The nanobody discussed here covers a surface of the Actinomycetes immunity protein Imm1 made of β-strands and the loops around them, including the C-terminal tail. Aromatic, aliphatic and charged side chains lie close together on this surface. All the structures and binding effects below are computed, and none has been measured.

Target sequence: MSREPVLRATSESGDVILDPSEDALFMMFEDLEAGDSTYLIVESLTDATGQTYAQSARNDDGTYIVEYRDGRPDRHFGADAQDMRTAHSLIAGWACEIPGWREDVTWRPVSF

Starting nanobody: EVQLVESGGGLVQAGGSLRLSCVASGITFDLNAMAWYRQPPGNERDWVATILSRHLKYADSVKGRFTVSRDNAKNTLYLQMNSLEPEDTATYYCWDPIRHIWGQGTLVTVSS

Backbone model:
Amino acid sequence: MSREPVLRATSESGDVILDPSEDALFMMFEDLEAGDSTYLIVESLTDATGQTYAQSARNDDGTYIVEYRDGRPDRHFGADAQDMRTAHSLIAGWACEIPGWREDVTWRPVSF
Amino acid sequence: EVQLVESGGGLVQAGGSLRLSCVASGITFDLNAMAWYRQPPGNERDWVATILSRHLKYADSVKGRFTVSRDNAKNTLYLQMNSLEPEDTATYYCWDPIRHIWGQGTLVTVSS
Repeated sequence: MSREPVLRATSESGDVILDPSEDALFMMFEDLEAGDSTYLIVESLTDATGQTYAQSARNDDGTYIVEYRDGRPDRHFGADAQDMRTAHSLIAGWACEIPGWREDVTWRPVSF
Repeated sequence: EVQLVESGGGLVQAGGSLRLSCVASGITFDLNAMAWYRQPPGNERDWVATILSRHLKYADSVKGRFTVSRDNAKNTLYLQMNSLEPEDTATYYCWDPIRHIWGQGTLVTVSS
């Protein structure tokens, strides 16, 4: 029995991972840490509008931008994670619905 | 339904400047990661720059010379290219990793 994928992770190289595990996401963060990739995005495929996703990139100082969009353009939130492991924990928590990711950092609205 | 259209390419002397535009049609985009790539004649497509929220990253070969910006009111991503060199000759593409779409490209030729 197969199930329709509900998540799609995308990196700078264009590689796509459907339904990434915590370990697969960790490997993507290792690529950011090593400088082999510049971003990662995990998108919810159950939202056909493309408005439900989380993304991260590594800053020059070793901290990470972590953001998620909660279904609507005006519900876009960001945080700075102190290191790769914290950034991975937030993205994996969002993606795999592990309790605590919303409360583990102070999320701030992001607008442009 | 969604299309990205690049413009602003052309022939320019070494040391000159160009500003490329990537206009999204049929949608509003604002905060998802976007990227510029380029494909030199006879070569593979190379990453140039990424904008993710307020985070900007550049390939080493263009750092200090190229600047990415975004105007959400116009659904437009920009690439300002200064101090152009013959090695910058390529077709430039914008990329939307959420929607998995490329623009059609705009040719930049830098003559010595």

Numbering runs sequentially along each chain and follows no antibody scheme. Each variant is built on, and compared with, the best design so far, which I call the parent.

## Variant 1: L52Y and S53I

Two neighbors in the binder's CDR2, Leu52 and Ser53, become bulkier. The starting design has no reliable placement on the target, so their contacts are unknown. By the model's reckoning, this variant is a weaker binder than the parent. It cannot be placed reliably either, which leaves no contacts to explain the result.

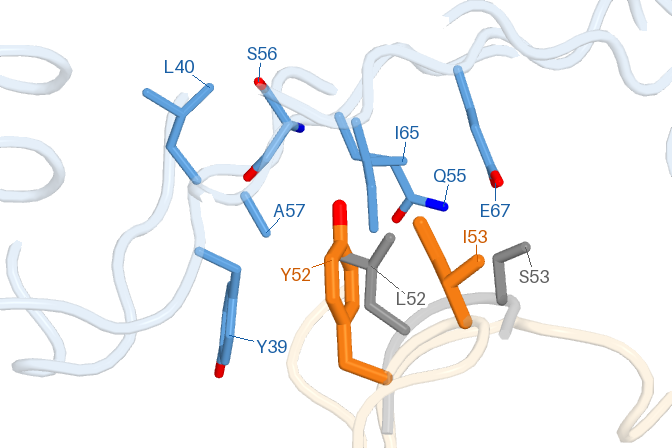
L52Y and S53I near target Tyr39, Gln55 and Glu67, with old side chains in gray, new ones in orange and target residues in blue. Each close-up shows one of several predicted models, with close polar atoms joined by dashes; the description keeps to bonds found in a majority of the models.

## Variant 2: T50W

Still on the starting design, CDR2 Thr50, whose contacts are equally uncertain, becomes tryptophan. As far as predicted binding goes, T50W is beneficial, and it is carried forward. Trp50 hydrogen-bonds to target Thr38 and rests against Thr38, Tyr39 and Ala57. The broad ring plausibly gives the nanobody a foothold there.

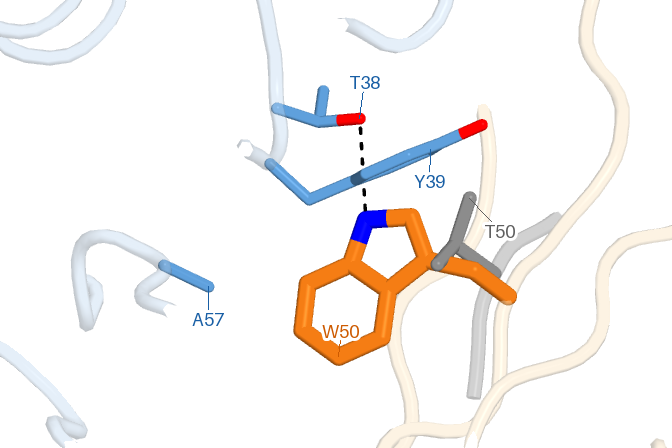
T50W beside target Thr38, Tyr39 and Ala57.

## Variant 3: A33P

CDR1 Ala33, which only grazes target Ile41 and Gln55, becomes proline. With this change, predicted affinity rises sharply, giving a new parent.

Pro33 sits against target Ile41 and Tyr53. Binder Leu31 gains contact with target His76, Val110 and Ser111, while binder Asn32 loses its hydrogen bond to target Tyr53, and binder Asn32 and Ser53 leave target Phe112. Proline probably both fills a hydrophobic spot and stiffens the loop in a shape that presents Leu31 well.

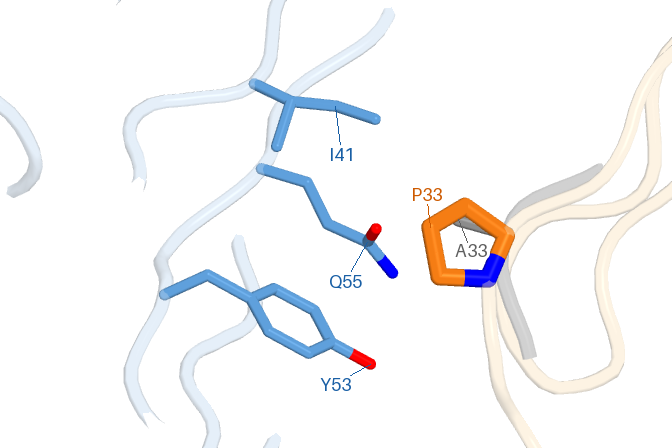
A33P with target Ile41, Tyr53 and Gln55.

## Variant 4: D30L

Leucine replaces CDR1 Asp30, which forms a salt bridge with target Arg69. The model makes this variant a far weaker binder than the parent. Leu30 touches target Pro73, but the salt bridge is gone, as are binder Asn32's hydrogen bond to Arg69 and binder Leu31's contact with target Ser111. Depriving Arg69 of both polar partners likely outweighs the contacts gained elsewhere.

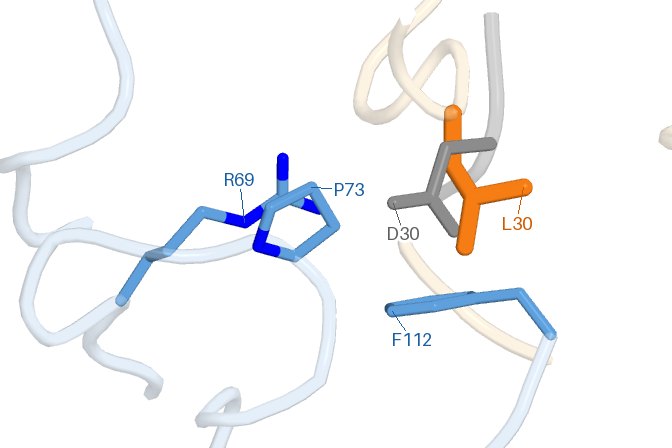
D30L near target Arg69, Pro73 and Phe112.

## Variant 5: N32D and W50V

CDR1 Asn32, hydrogen-bonded to target Arg69, becomes aspartate. CDR2 Trp50, which bonds to target Thr38 and covers Tyr39 and Ala57, shrinks to valine. For predicted binding the pair is beneficial, and both changes join the parent.

Asp32 takes over the Arg69 salt bridge from binder Asp30. Val50 stays on target Tyr39, joined by binder Leu52, and binder Lys57 settles against target Thr38 and Ala57. Neighbors thus seem to make up for the missing ring, though neither change can be credited alone.

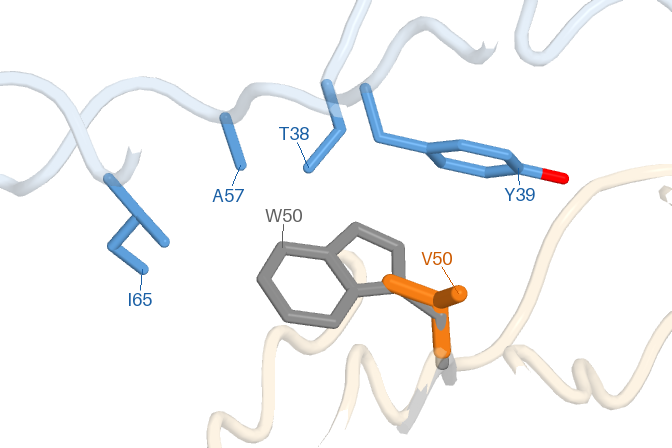
W50V among target Thr38, Tyr39, Ala57 and Ile65.

## Variant 6: R54S and I98R

CDR2 Arg54, which hydrogen-bonds to the backbone of target Ser111, becomes serine. CDR3 Ile98, which lies against target Gly50 and Tyr53 and bonds through its backbone to Arg8, becomes arginine. The binder's computed affinity falls.

Ser54 has no lasting contact. Arg98 keeps the Arg8 and Tyr53 interactions and bonds to the Gly50 backbone, but brings positive charge close to target Arg69. Either that repulsion or the lost Ser111 bond could be responsible.

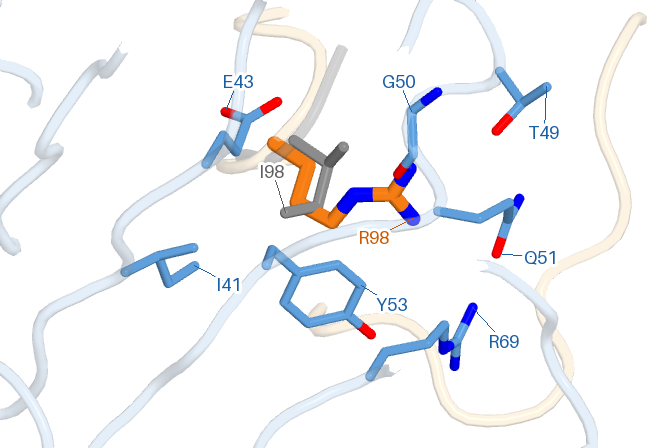
I98R near target Gly50, Tyr53 and Arg69.

## Variant 7: S53N

Asparagine replaces CDR2 Ser53, which hydrogen-bonds to target Glu67 and touches His76. By the model's reckoning, the variant binds much more weakly than the parent. Asn53 keeps the Glu67 bond but loses His76, and binder Leu31 comes away from target His76, Val110 and Ser111. Even a little extra bulk here appears to disturb CDR1.

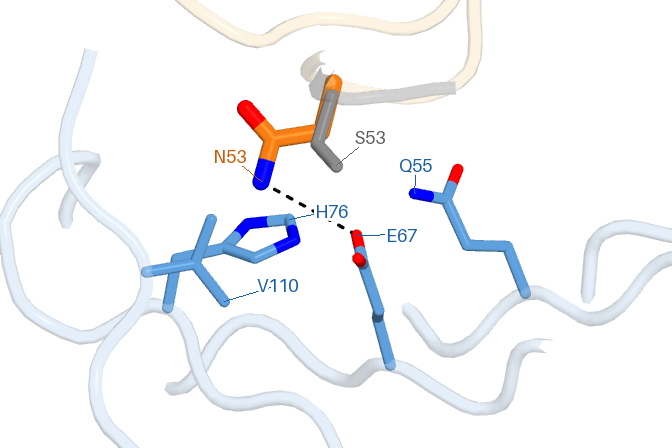
S53N with target Glu67, His76 and Val110.

## Variant 8: S53F

The same serine, beside target Glu67 and His76, now becomes phenylalanine. As far as modelled binding goes, S53F is strongly detrimental. Phe53 cannot make the Glu67 hydrogen bond, and it lies on target His76, Val110 and Ser111, exactly the residues that binder Leu31 loses. The ring seems to evict the leucine, so its contacts come at a neighbor's expense.

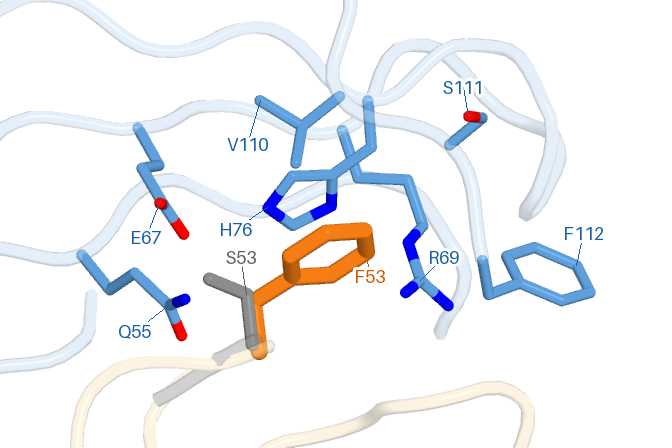
S53F with target Glu67, His76, Val110 and Ser111.

## Variant 9: D32H and P33F

In CDR1, histidine replaces Asp32, the salt-bridge partner of target Arg69, and phenylalanine replaces Pro33, which rests on target Ile41 and Tyr53. Predicted affinity drops steeply.

His32 touches target Phe112, and Phe33 meets target Ile41 and Gln55. Binder Asp30 recovers the Arg69 bridge, yet binder Leu31 again loses target His76, Val110 and Ser111. This looks like a reversal of what proline achieved, although the histidine may contribute.

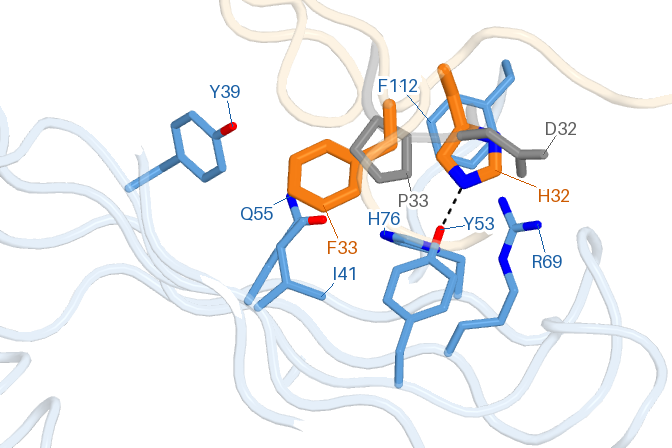
D32H and P33F near target Ile41, Tyr53, Arg69 and Phe112.

## Variant 10: P97V

CDR3 Pro97, in contact with target Ile41, becomes valine. The model finds this variant about as good a binder as the parent, so proline stays. Val97 covers Ile41 too, suggesting that either small nonpolar residue serves. Elsewhere, gains and losses may cancel: binder His100 gains hydrogen bonds to target Arg8 and Glu43, while other polar links disappear, including the one from binder Tyr37 to target Tyr39.

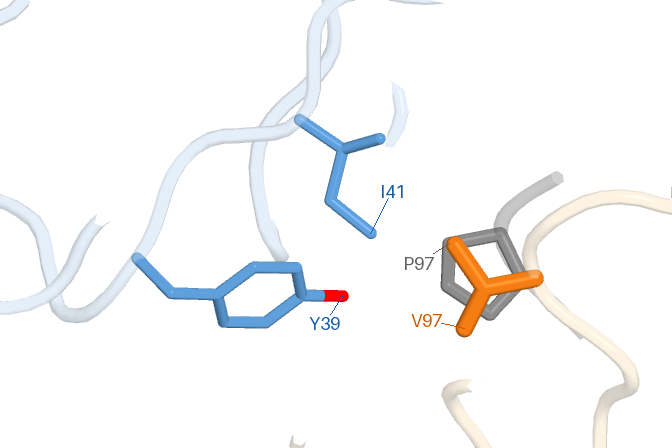
P97V beside target Tyr39 and Ile41.

## Variant 11: R54Y

Tyrosine replaces CDR2 Arg54, which bonds to the backbone of target Ser111. For predicted binding, R54Y is essentially neutral, and the parent stands. Tyr54 preserves that bond and leans on target Val110 and Ser111. The extra contact brings no evident gain, and arginine's charge seems dispensable.

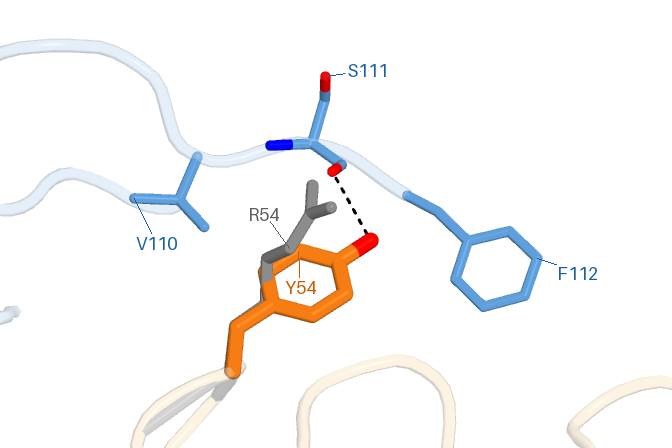
R54Y alongside target Val110, Ser111 and Phe112.

## Variant 12: D32N and I98L

CDR1 Asp32, paired with target Arg69, reverts to asparagine, while CDR3 Ile98, against target Gly50 and Tyr53, becomes leucine. Expected affinity holds roughly steady, and neither change is kept. Asn32 still hydrogen-bonds to Arg69, and Leu98 retains Tyr53 and the backbone bond to target Arg8. A neutral partner for Arg69 apparently suffices in this combination.

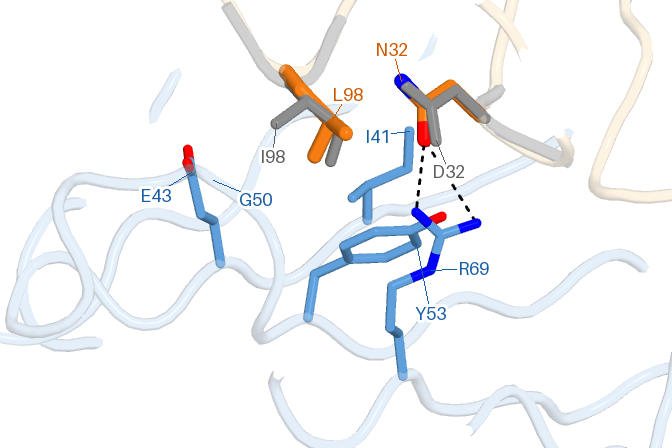
D32N and I98L near target Gly50, Tyr53 and Arg69.

## Variant 13: D32G and L52Y

Glycine removes the binder's Asp32 side chain from target Arg69, and tyrosine replaces CDR2 Leu52, which nestles against target Tyr39 and Gln55. By the model's reckoning, this is a far weaker binder than the parent. No dependable binding arrangement emerges. Glycine may loosen CDR1 and tyrosine may crowd the strands, but there are no contacts to confirm either idea.

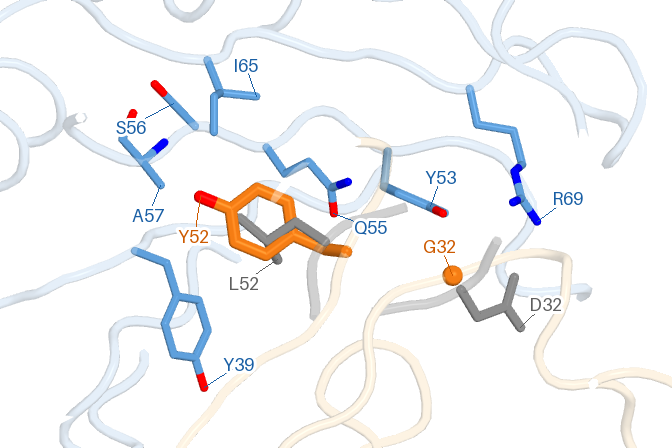
D32G and L52Y laid onto the parent's pose, near target Tyr39, Gln55 and Arg69.

## Variant 14: L52H and I98E

Binder Leu52, on target Tyr39 and Gln55, becomes histidine, and binder Ile98, on target Gly50 and Tyr53, becomes glutamate. As far as computed binding goes, the pair is highly detrimental. Again the nanobody cannot be placed with confidence. Polar groups are costly to bury without partners, which could explain the loss at either position.

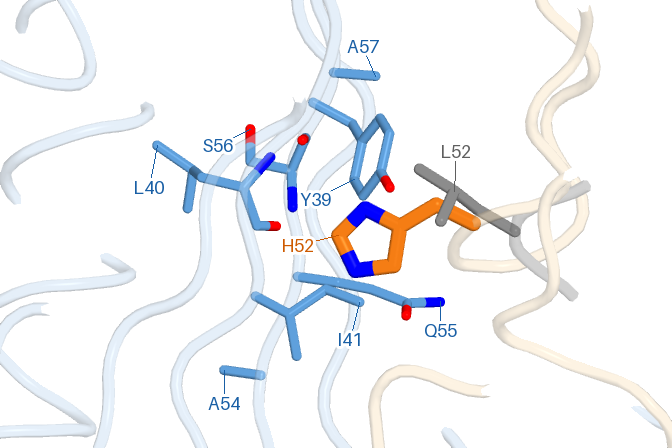
L52H superimposed on the parent's pose, near target Tyr39, Ile41 and Gln55.

## Variant 15: R54Q

CDR2 Arg54, with its bond to the target's Ser111 backbone, changes to glutamine. Predicted affinity stays about level, and the parent keeps arginine. Gln54 makes the same bond, as tyrosine does, so reaching that backbone probably matters more than charge.

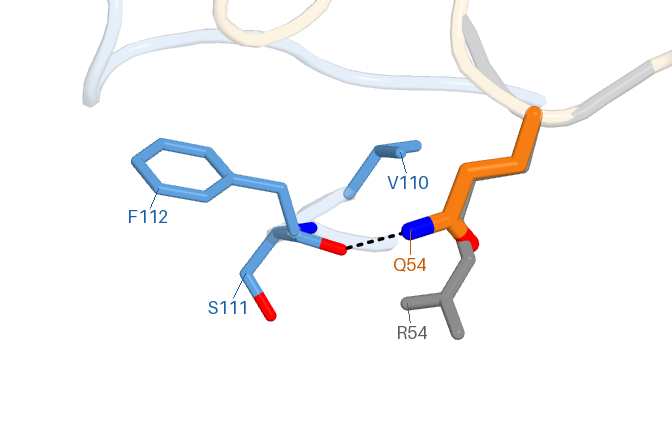
R54Q beside target Val110, Ser111 and Phe112.

## Variant 16: D32W and H100L

Tryptophan replaces binder Asp32, the partner of target Arg69. Leucine replaces CDR3 His100, which touches target Arg8 and Thr10 and hydrogen-bonds to the latter. The model rates this variant a weaker binder than the parent.

Trp32 lies against target Gly50, Gln51 and Tyr53, and Leu100 against target Arg8 and Val16. Both trade a polar interaction for nonpolar contact, apparently at a net cost, but their separate effects are unknown.

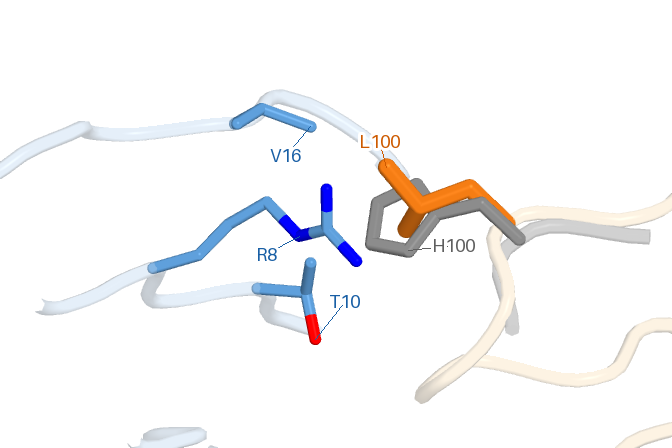
H100L with target Arg8, Thr10 and Val16.

## Variant 17: D30F

CDR1 Asp30, which in this parent rests on target Phe112, becomes phenylalanine. For modelled binding, D30F is about neutral, and it is not adopted. Phe30 keeps Phe112 and adds target Pro73. The contrast with D30L probably reflects the different parent: binder Asp32 now holds target Arg69, leaving position 30 freer to vary.

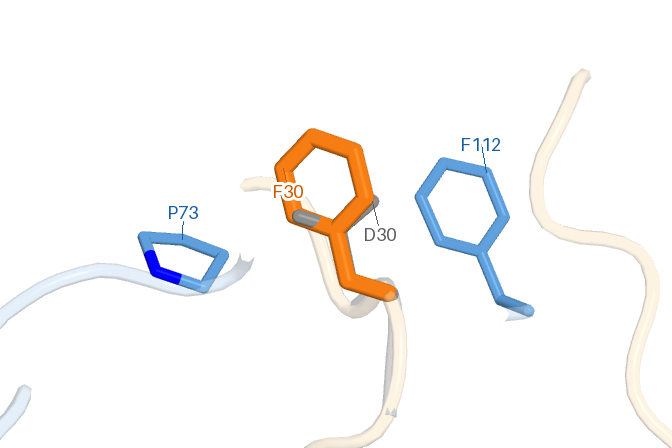
D30F next to target Pro73 and Phe112.

## The best design and what the target wants

The best design overall is variant 5, which carries N32D, A33P and T50V (reached by way of tryptophan). It is predicted to bind far better than the start, with a confidently modelled interface.

Final sequence: EVQLVESGGGLVQAGGSLRLSCVASGITFDLDPMAWYRQPPGNERDWVAVILSRHLKYADSVKGRFTVSRDNAKNTLYLQMNSLEPEDTATYYCWDPIRHIWGQGTLVTVSS

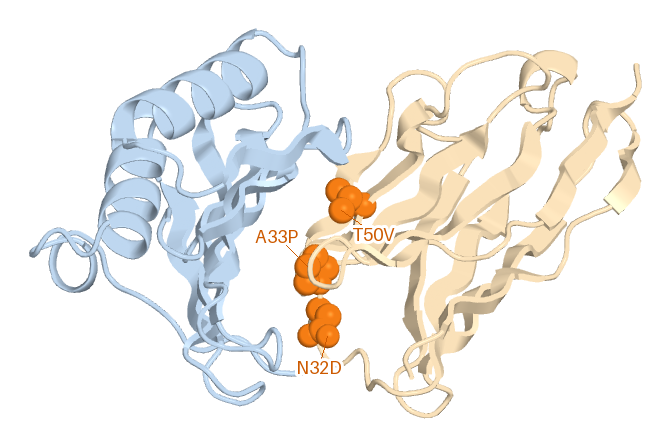
The final complex, with the target in pale blue, the binder in pale orange and the side chains changed from the start as orange spheres.

In the binder's CDR1, the predictions favor proline at 33 against target Ile41 and Tyr53, with Leu31 seated on target His76 and the C-terminal tail. Leu31 is never changed itself, but several of the largest predicted losses coincide with its displacement. Target Arg69 appears to want a polar partner, which aspartate or asparagine at binder position 32 can supply.

In CDR2, they favor nonpolar Val50 and Leu52 over target Tyr39, a small serine at binder position 53 bonded to target Glu67, and a residue at 54 able to hydrogen-bond to the target's Ser111 backbone. In CDR3, they favor aliphatic residues at 97 and 98, and His100 beside target Thr10. The evidence for binder positions 32, 52, 98 and 100 comes only from paired changes, so it is less certain.

The predictions argue against enlarging binder Ser53 or leaving target Arg69 without a partner. More tentatively, they disfavor aromatic rings at binder positions 33 and 52, and charge at 98. Binder positions 54 and 97, and 30 once Asp32 is present, look like the places with most room to vary.